Interviewer: How does a binder hold a surface where acidic side chains, which favor water, lie beside hydrophobic ones, which favor burial? That is the problem at this site on a DUF177 domain-containing protein from Acholeplasmataceae.

The target sequence is: MKWSLQQLKKFNNEVHEFSYEPNLKARTLETHDILDIKSLHVEGTLKEISFNRFEVLFTITGILVLEDAVTLEEIDYPVDLECEEICDTQMNADEDIYFIEKNTLDLDELVWINIILHKPMRVSNSD

The starting nanobody is: QVQLQESGGGLVQAGGSLRLSCAASGTTFRIKLMGWYRQAPGKERELVASIISGGITQYADSVKGRFTISRDNAKNTVYLQMNSLKPEDTAVYYCAVKVLLGRGSGIFEDYWGQGTQVTVSS

Predicted structure:
Amino acid sequence: MKWSLQQLKKFNNEVHEFSYEPNLKARTLETHDILDIKSLHVEGTLKEISFNRFEVLFTITGILVLEDAVTLEEIDYPVDLECEEICDTQMNADEDIYFIEKNTLDLDELVWINIILHKPMRVSNSD
Amino acid sequence: QVQLQESGGGLVQAGGSLRLSCAASGTTFRIKLMGWYRQAPGKERELVASIISGGITQYADSVKGRFTISRDNAKNTVYLQMNSLKPEDTAVYYCAVKVLLGRGSGIFEDYWGQGTQVTVSS
Repeated sequence: MKWSLQQLKKFNNEVHEFSYEPNLKARTLETHDILDIKSLHVEGTLKEISFNRFEVLFTITGILVLEDAVTLEEIDYPVDLECEEICDTQMNADEDIYFIEKNTLDLDELVWINIILHKPMRVSNSD
Repeated sequence: QVQLQESGGGLVQAGGSLRLSCAASGTTFRIKLMGWYRQAPGKERELVASIISGGITQYADSVKGRFTISRDNAKNTVYLQMNSLKPEDTAVYYCAVKVLLGRGSGIFEDYWGQGTQVTVSS
């Protein structure tokens, strides 16, 4: 799910609700420990909070398939995450914000980043 | 580099309480997530509780209602208040943090403390 900056501005500073099921299975190849995604549901709200700055509040529910660090077995890992992202068209190295690149807010990328943040940390022999 | 120093472990009777602390030092800007894992002998290290910089928390089902996680962002310190302790809570408790590497990247580096022993006697 994506919005152009033009679409975002048409919300006229009202709270915009969204609900969808992202397909992030291909993104698991970027990781060592997420083997698959069985289900993923995202719902939340988007609001402009200042000029070209947007607050995205969302929940991620679903099932990750993780590799157990000890047994190497596949584990169905349920997720139920509450997330907040502040998105801006201006890049700022010193703020915890998501940069709206090419005037496009990519909700799939926000979802992925939050899955990576909240997934269990692995203990490995290379620690 | 981030260094983690745990404190507050020890021996306590069942039904008792302990408060764990973990202070982060070094290059601590952009610590996004702080938390506690535990590992009992012969078992896998498991998440106990975590808290992000915005204050959202997660808990293992086995500790909900008994344990409370909190953080002081100004001190880069995370706390675990453990109440109504049971013998099955006996483990080494590890402080854990995720640090955001570079702005807007979504890439995190993970750091572990050395652990503090919690022993709950029956």

Designer: The structures and binding effects here are all computed, not measured. Numbering runs sequentially along each chain, not by an antibody scheme. At the start, the binder's L33, K98 and F108 rest against target L117 in a helix, while its Y37, A96, K98, D110 and W112 surround target M121 in a loop. Binder K32 forms a salt bridge with target D96.

Interviewer: If K98R and Y111W go into CDR3, is the predicted complex more or less stable?

Designer: About equally stable, so neither stays. R98 keeps the lysine's packing and adds hydrogen bonds to the backbone of target I116, L117 and K119, but remains near K119's positive charge. Binder position 111 loses its faint touch on target M121, and binder F108 loses target I113. Gains and losses may cancel.

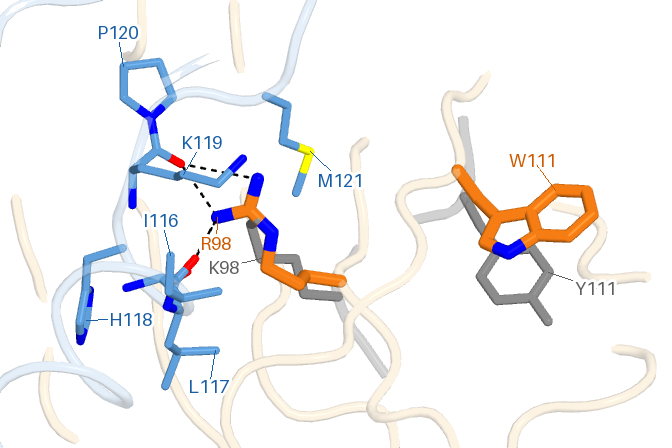
K98R and Y111W beside target I116 to M121, with old side chains gray, new ones orange and target residues blue. In every panel, a dashed line is a polar contact in that particular model; the text follows the consensus of the predictions, so the two can differ.

Interviewer: What do L33I, R103I and D110T do to the modelled strength of the complex?

Designer: They weaken it greatly. Originally, L33 in CDR1 meets target L117, while in CDR3, R103 meets target M91 and A93, and D110 meets target M121. The variant has no reliable placement on the target, so there are no new contacts to explain the loss.

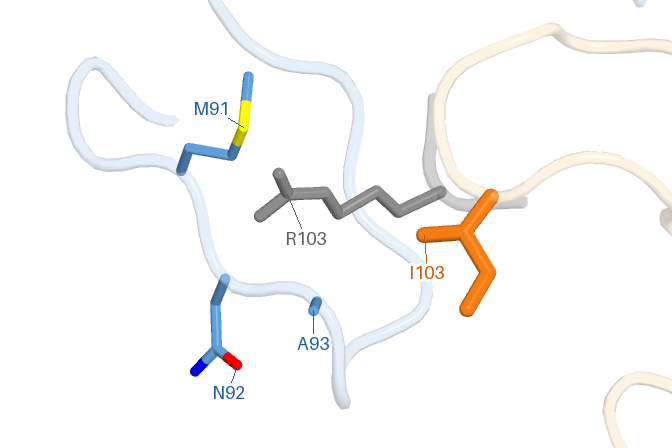
R103I overlaid on the earlier pose, near target M91, N92 and A93.

Interviewer: Is the interaction likely to be reinforced by L33P, R103K and D110N?

Designer: No, it is predicted to be badly undermined, again without a dependable binding position. The same starting contacts are at stake. Proline removes a backbone hydrogen-bond donor and could distort the end of CDR1, but its effect is not isolated.

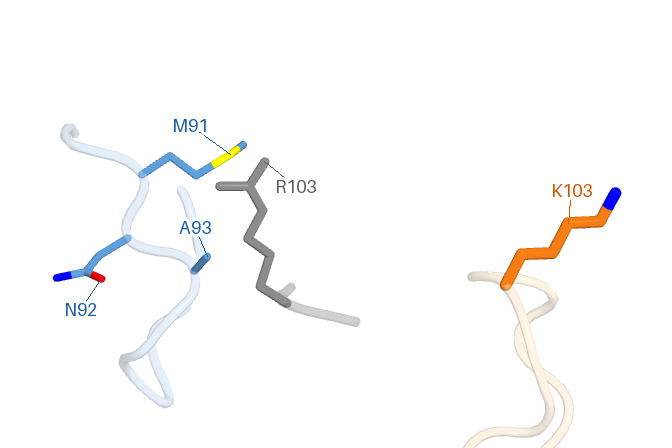
R103K overlaid on the earlier pose, near target M91, N92 and A93.

Interviewer: True or false: F108W with D110Q strengthens predicted binding.

Designer: False; predicted binding gets far weaker, and the arrangement becomes uncertain. Binder F108 lies against I113, I116 and L117 on the target helix. Tryptophan may be too bulky there, though the change beside target M121 could also contribute.

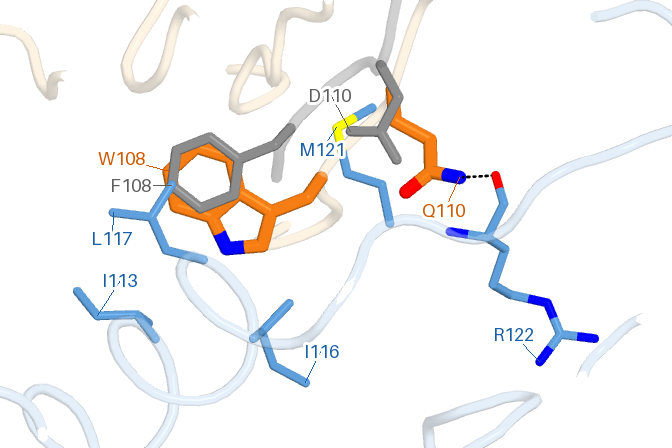
F108W and D110Q with target I113, I116, L117, M121 and R122.

Interviewer: Characterise the computed binding outcome of R103W and F108G.

Designer: Severely impaired, with no trustworthy model of the complex. Glycine removes the ring that covers the target helix and makes CDR3 more flexible, a plausible cost. Tryptophan simultaneously replaces the arginine beside target M91 and A93, so the cause may be shared.

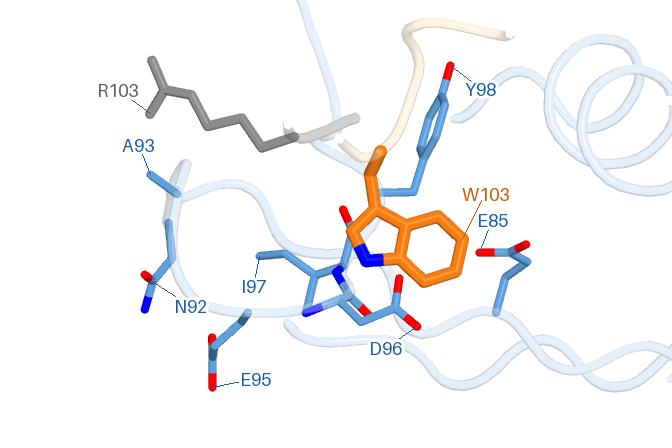
R103W overlaid on the earlier pose, near target N92, A93 and E95 to Y98.

Interviewer: With K32Y, S53N and I56R, would the modelled complex be more or less stable?

Designer: Much less stable, and its geometry is unresolved. Tyrosine cannot reproduce binder K32's salt bridge to target D96, which may matter. But CDR2 changes too, where S53 grazes target D96 and I56 leans on target E82.

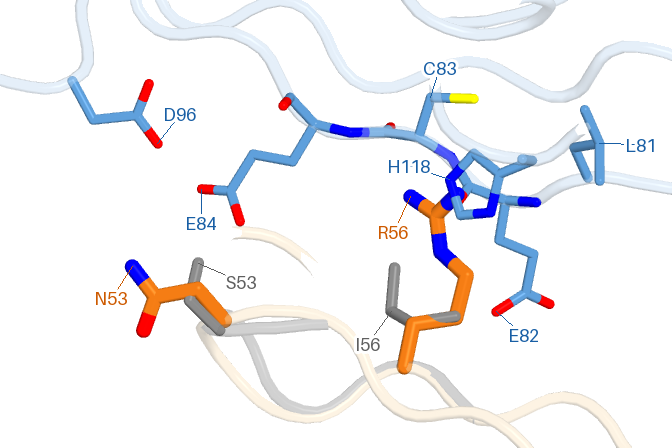
I56R and S53N overlaid on the earlier pose, near target L81 to E84, D96 and H118.

Interviewer: What are L33W, A96I and V97W expected to do to the strength of the complex?

Designer: Weaken it sharply, with no clear docking predicted. L33 contacts target L117, A96 sits against target M121, and V97 only brushes that methionine. Every replacement is larger, so crowding is a reasonable guess.

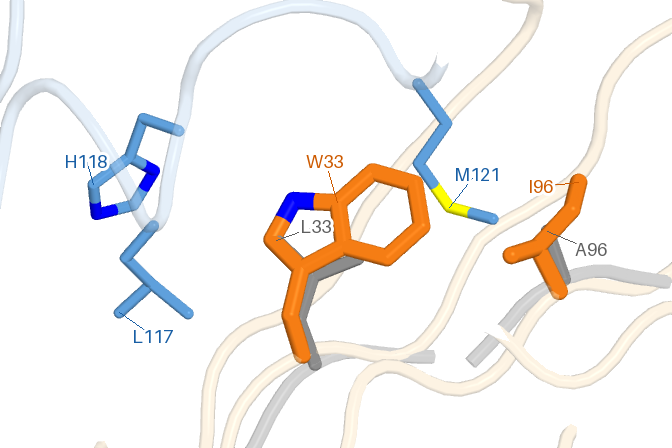
L33W and A96I overlaid on the earlier pose, near target L117, H118 and M121.

Interviewer: Are K98M, L100T and G104S likely to reinforce the interaction?

Designer: No, the prediction is far worse and gives no settled placement. Binder L100 and G104 have no steady target contacts, whereas K98 lies against target L117 and M121. Methionine removes the charge near target K119, but any relief from repulsion is not enough in this combination.

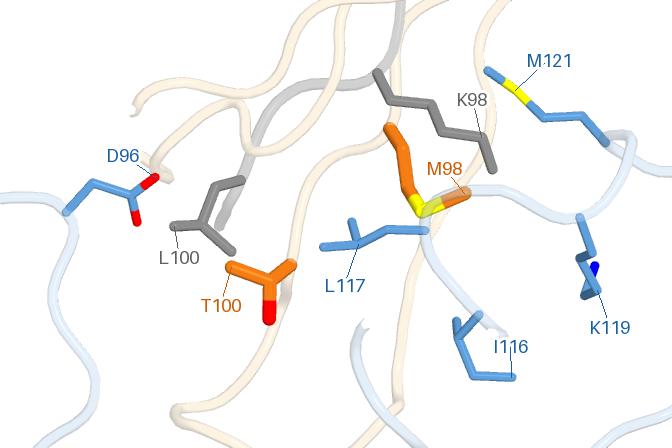
K98M and L100T with target D96, I116, L117, K119 and M121.

Interviewer: True or false: G104R with Y111W strengthens computed binding.

Designer: False; computed binding is essentially unchanged, and the starting nanobody remains the best design so far. Unlike glycine, R104 reaches the target, forming a hydrogen bond to Y98 and a salt bridge with E101. Binder W111 skims target M121 as the tyrosine does. The new polar contacts may only repay the cost of shedding water.

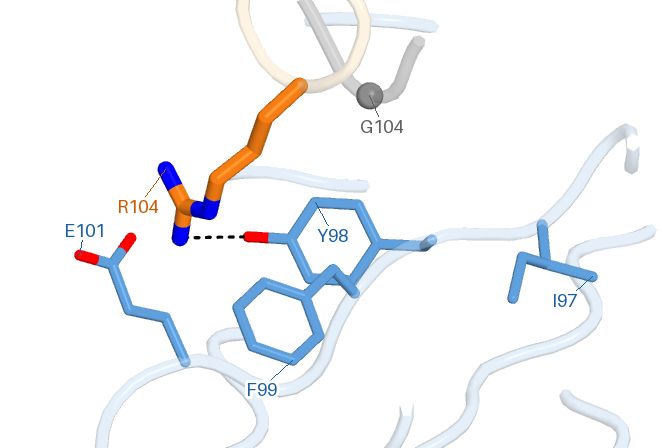
G104R with target I97, Y98, F99 and E101.

Interviewer: How would you characterise predicted binding with I52T and G54R in CDR2?

Designer: Greatly improved, making this the best design so far. Position 52 has only glancing contact with target L117 and H118 either way. Where glycine offers no steady contact, R54 lies against target E84, I86 and D96 and hydrogen-bonds to D96's backbone. Binder R30 also gains contacts along target D94 to D96, although binder K32 loses its packing there. A long, positive side chain suits this acidic patch, so R54 is the likelier contributor, but both changes arrive together and both carry forward.

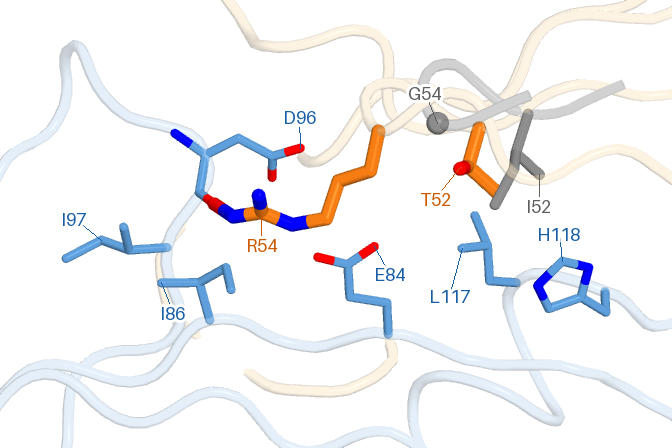
G54R and I52T with target E84, I86, D96, L117 and H118.

Interviewer: If R54Y and D110M go into that design, is the predicted complex more or less stable?

Designer: Far less stable, with no convincing bound arrangement. Tyrosine removes the positive charge beside target E84 and D96, which could explain it, although methionine also alters a contact with target M121.

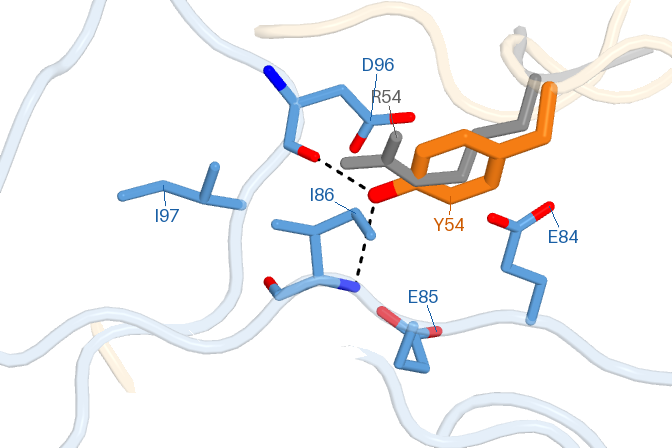
R54Y with target E84 to I86, D96 and I97.

Interviewer: What do S53F and G104S do to the computed strength of the complex?

Designer: They strengthen it, and both join the best design so far. Binder position 53 trades a hydrogen bond to target D96 for packing against it, while position 104 still makes no steady contact. Binder K32 regains packing on target D96, and binder Y37 loses packing on target M121. The ring may help by covering more of the target loop.

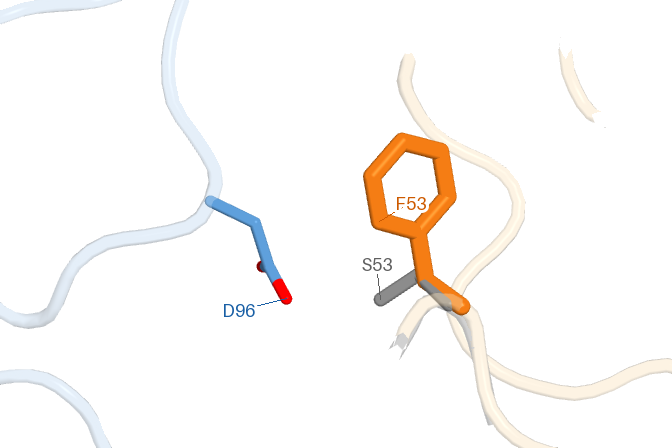
S53F beside target D96.

Interviewer: Is the interaction likely to be reinforced by G106Y and F108I?

Designer: No, it is predicted to be strongly undermined. In CDR3, Y106 reaches target Y98, E109 and I113, where glycine hardly meets the helix. I108 retains the phenylalanine's contacts with target I116 and L117, and binder Y37 regains packing on target M121. These contacts do not explain the loss.

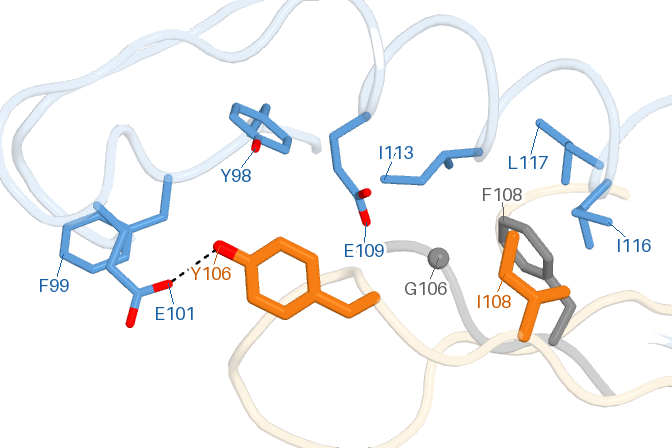
F108I and G106Y with target Y98, E109, I113, I116 and L117.

Interviewer: True or false: R54Y with I56R strengthens modelled binding.

Designer: False; modelled binding gets much weaker. Y54 keeps the backbone hydrogen bond to target D96, but loses the salt bridge arginine now makes there, along with packing on target E84. R56 replaces isoleucine's packing on target C83 and E84 with a salt bridge to E84. A nearby positive charge apparently cannot stand in for binder R54.

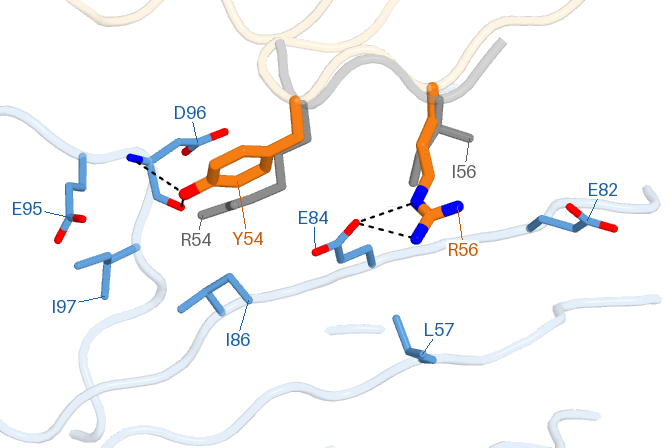
R54Y and I56R with target E82, E84, I86 and D96.

Interviewer: Characterise the expected outcome of I56Y, S105Y and D110P.

Designer: Improved predicted binding, and all three enter the best design so far. Y56 shifts packing from target C83 and E84 to E82 and E84, adding a hydrogen bond to E84. In CDR3, S105 meets only target Y98, whereas Y105 spans target E85, I97, Y98 and I113 and hydrogen-bonds to E85. Tyrosine's ring and hydroxyl plausibly suit such mixed surfaces. P110 keeps the contact with target M121. In the binder framework, E44 moves away from target D68 and pairs with target R122, while R45 loses target V123. No single change can take the credit.

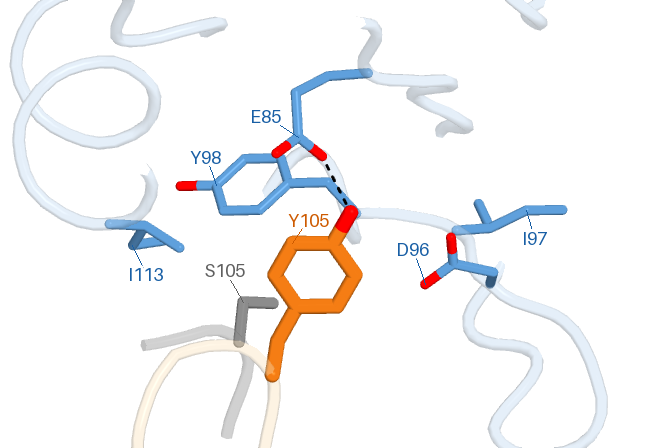
S105Y with target E85, I97, Y98 and I113.

Interviewer: With R30V and Y56G, would the computed complex be more or less stable?

Designer: Less stable. In CDR1, V30 still touches target D96 but loses arginine's hydrogen bonds to the backbone of target D94 and E95. G56 gives up tyrosine's hold on target E84 and scarcely reaches E82. Binder R54 also loses its salt bridge to target E84, so the damage may spread beyond the changed positions.

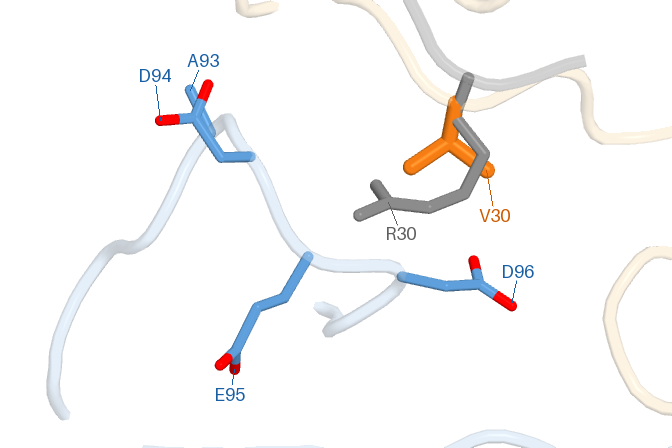
R30V with target A93 to D96.

Interviewer: What do R54Y, Y105S and F108Y do to the predicted strength of the complex?

Designer: They weaken it greatly. Y54 retains only packing on target E84, losing the salt bridges to E84 and D96. S105 exchanges tyrosine's broad contact for a faint touch on target I113. Y108 holds target I116 and L117 but loses I113. The acidic and hydrophobic regions both lose contacts, and either could matter.

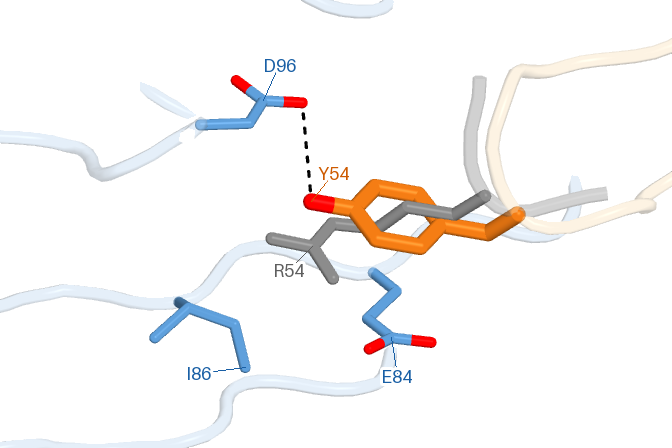
R54Y with target E84, I86 and D96.

Interviewer: Are R54A and R103W likely to reinforce the interaction?

Designer: No, they are predicted to undermine it. A54 just grazes target E84, without arginine's salt bridges or hydrogen bond. W103 sits more fully against target A93 than the arginine does, apparently without compensating. Binder E44 also loses its pairing with target R122.

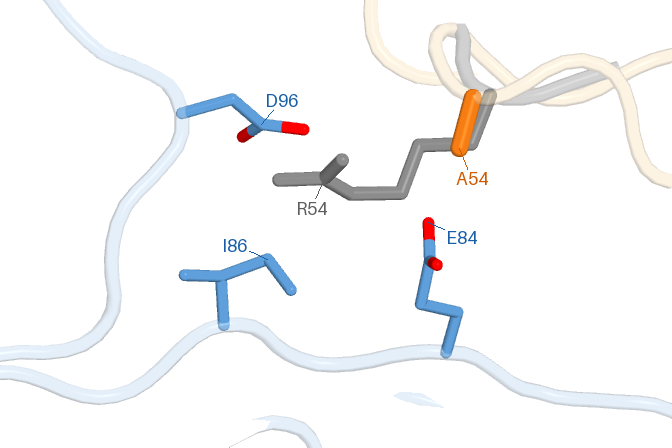
R54A with target E84, I86 and D96.

Interviewer: Which design is best overall?

Designer: The one carrying I52T, S53F, G54R, I56Y, G104S, S105Y and D110P. It is predicted to bind far better than the start, with a confidently modelled interface.

Its sequence is: QVQLQESGGGLVQAGGSLRLSCAASGTTFRIKLMGWYRQAPGKERELVASITFRGYTQYADSVKGRFTISRDNAKNTVYLQMNSLKPEDTAVYYCAVKVLLGRSYGIFEPYWGQGTQVTVSS

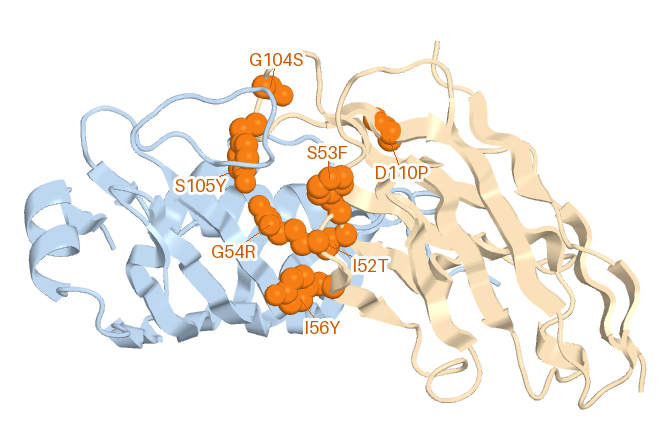
The whole final complex, with the target pale blue, the binder pale orange and side chains that differ from the start as orange spheres.

Interviewer: What does this target want from a binder?

Designer: Around target E84 and D96, the predictions favor long, positive side chains: binder R54 and K32 for salt bridges, and R30 for hydrogen bonds to the neighboring loop's backbone. They favor aromatic rings alongside, with binder F53 against target D96, and binder Y56 and Y105 offering both packing and hydrogen bonds to target glutamates.

On the hydrophobic side, the favored design keeps binder L33, K98 and F108 against the target helix, and binder Y37, a small A96, P110 and W112 around target M121. Arginine appears tolerated at binder position 98.

The predictions argue against replacing binder R54, F108 or L33: every design that does so fares worse, although always with other changes present. They also caution against adding contacts for their own sake, since even a new salt bridge can bring no gain. What they favor is well-placed positive charge and aromatic packing at the acidic patch, with the hydrophobic contacts left intact.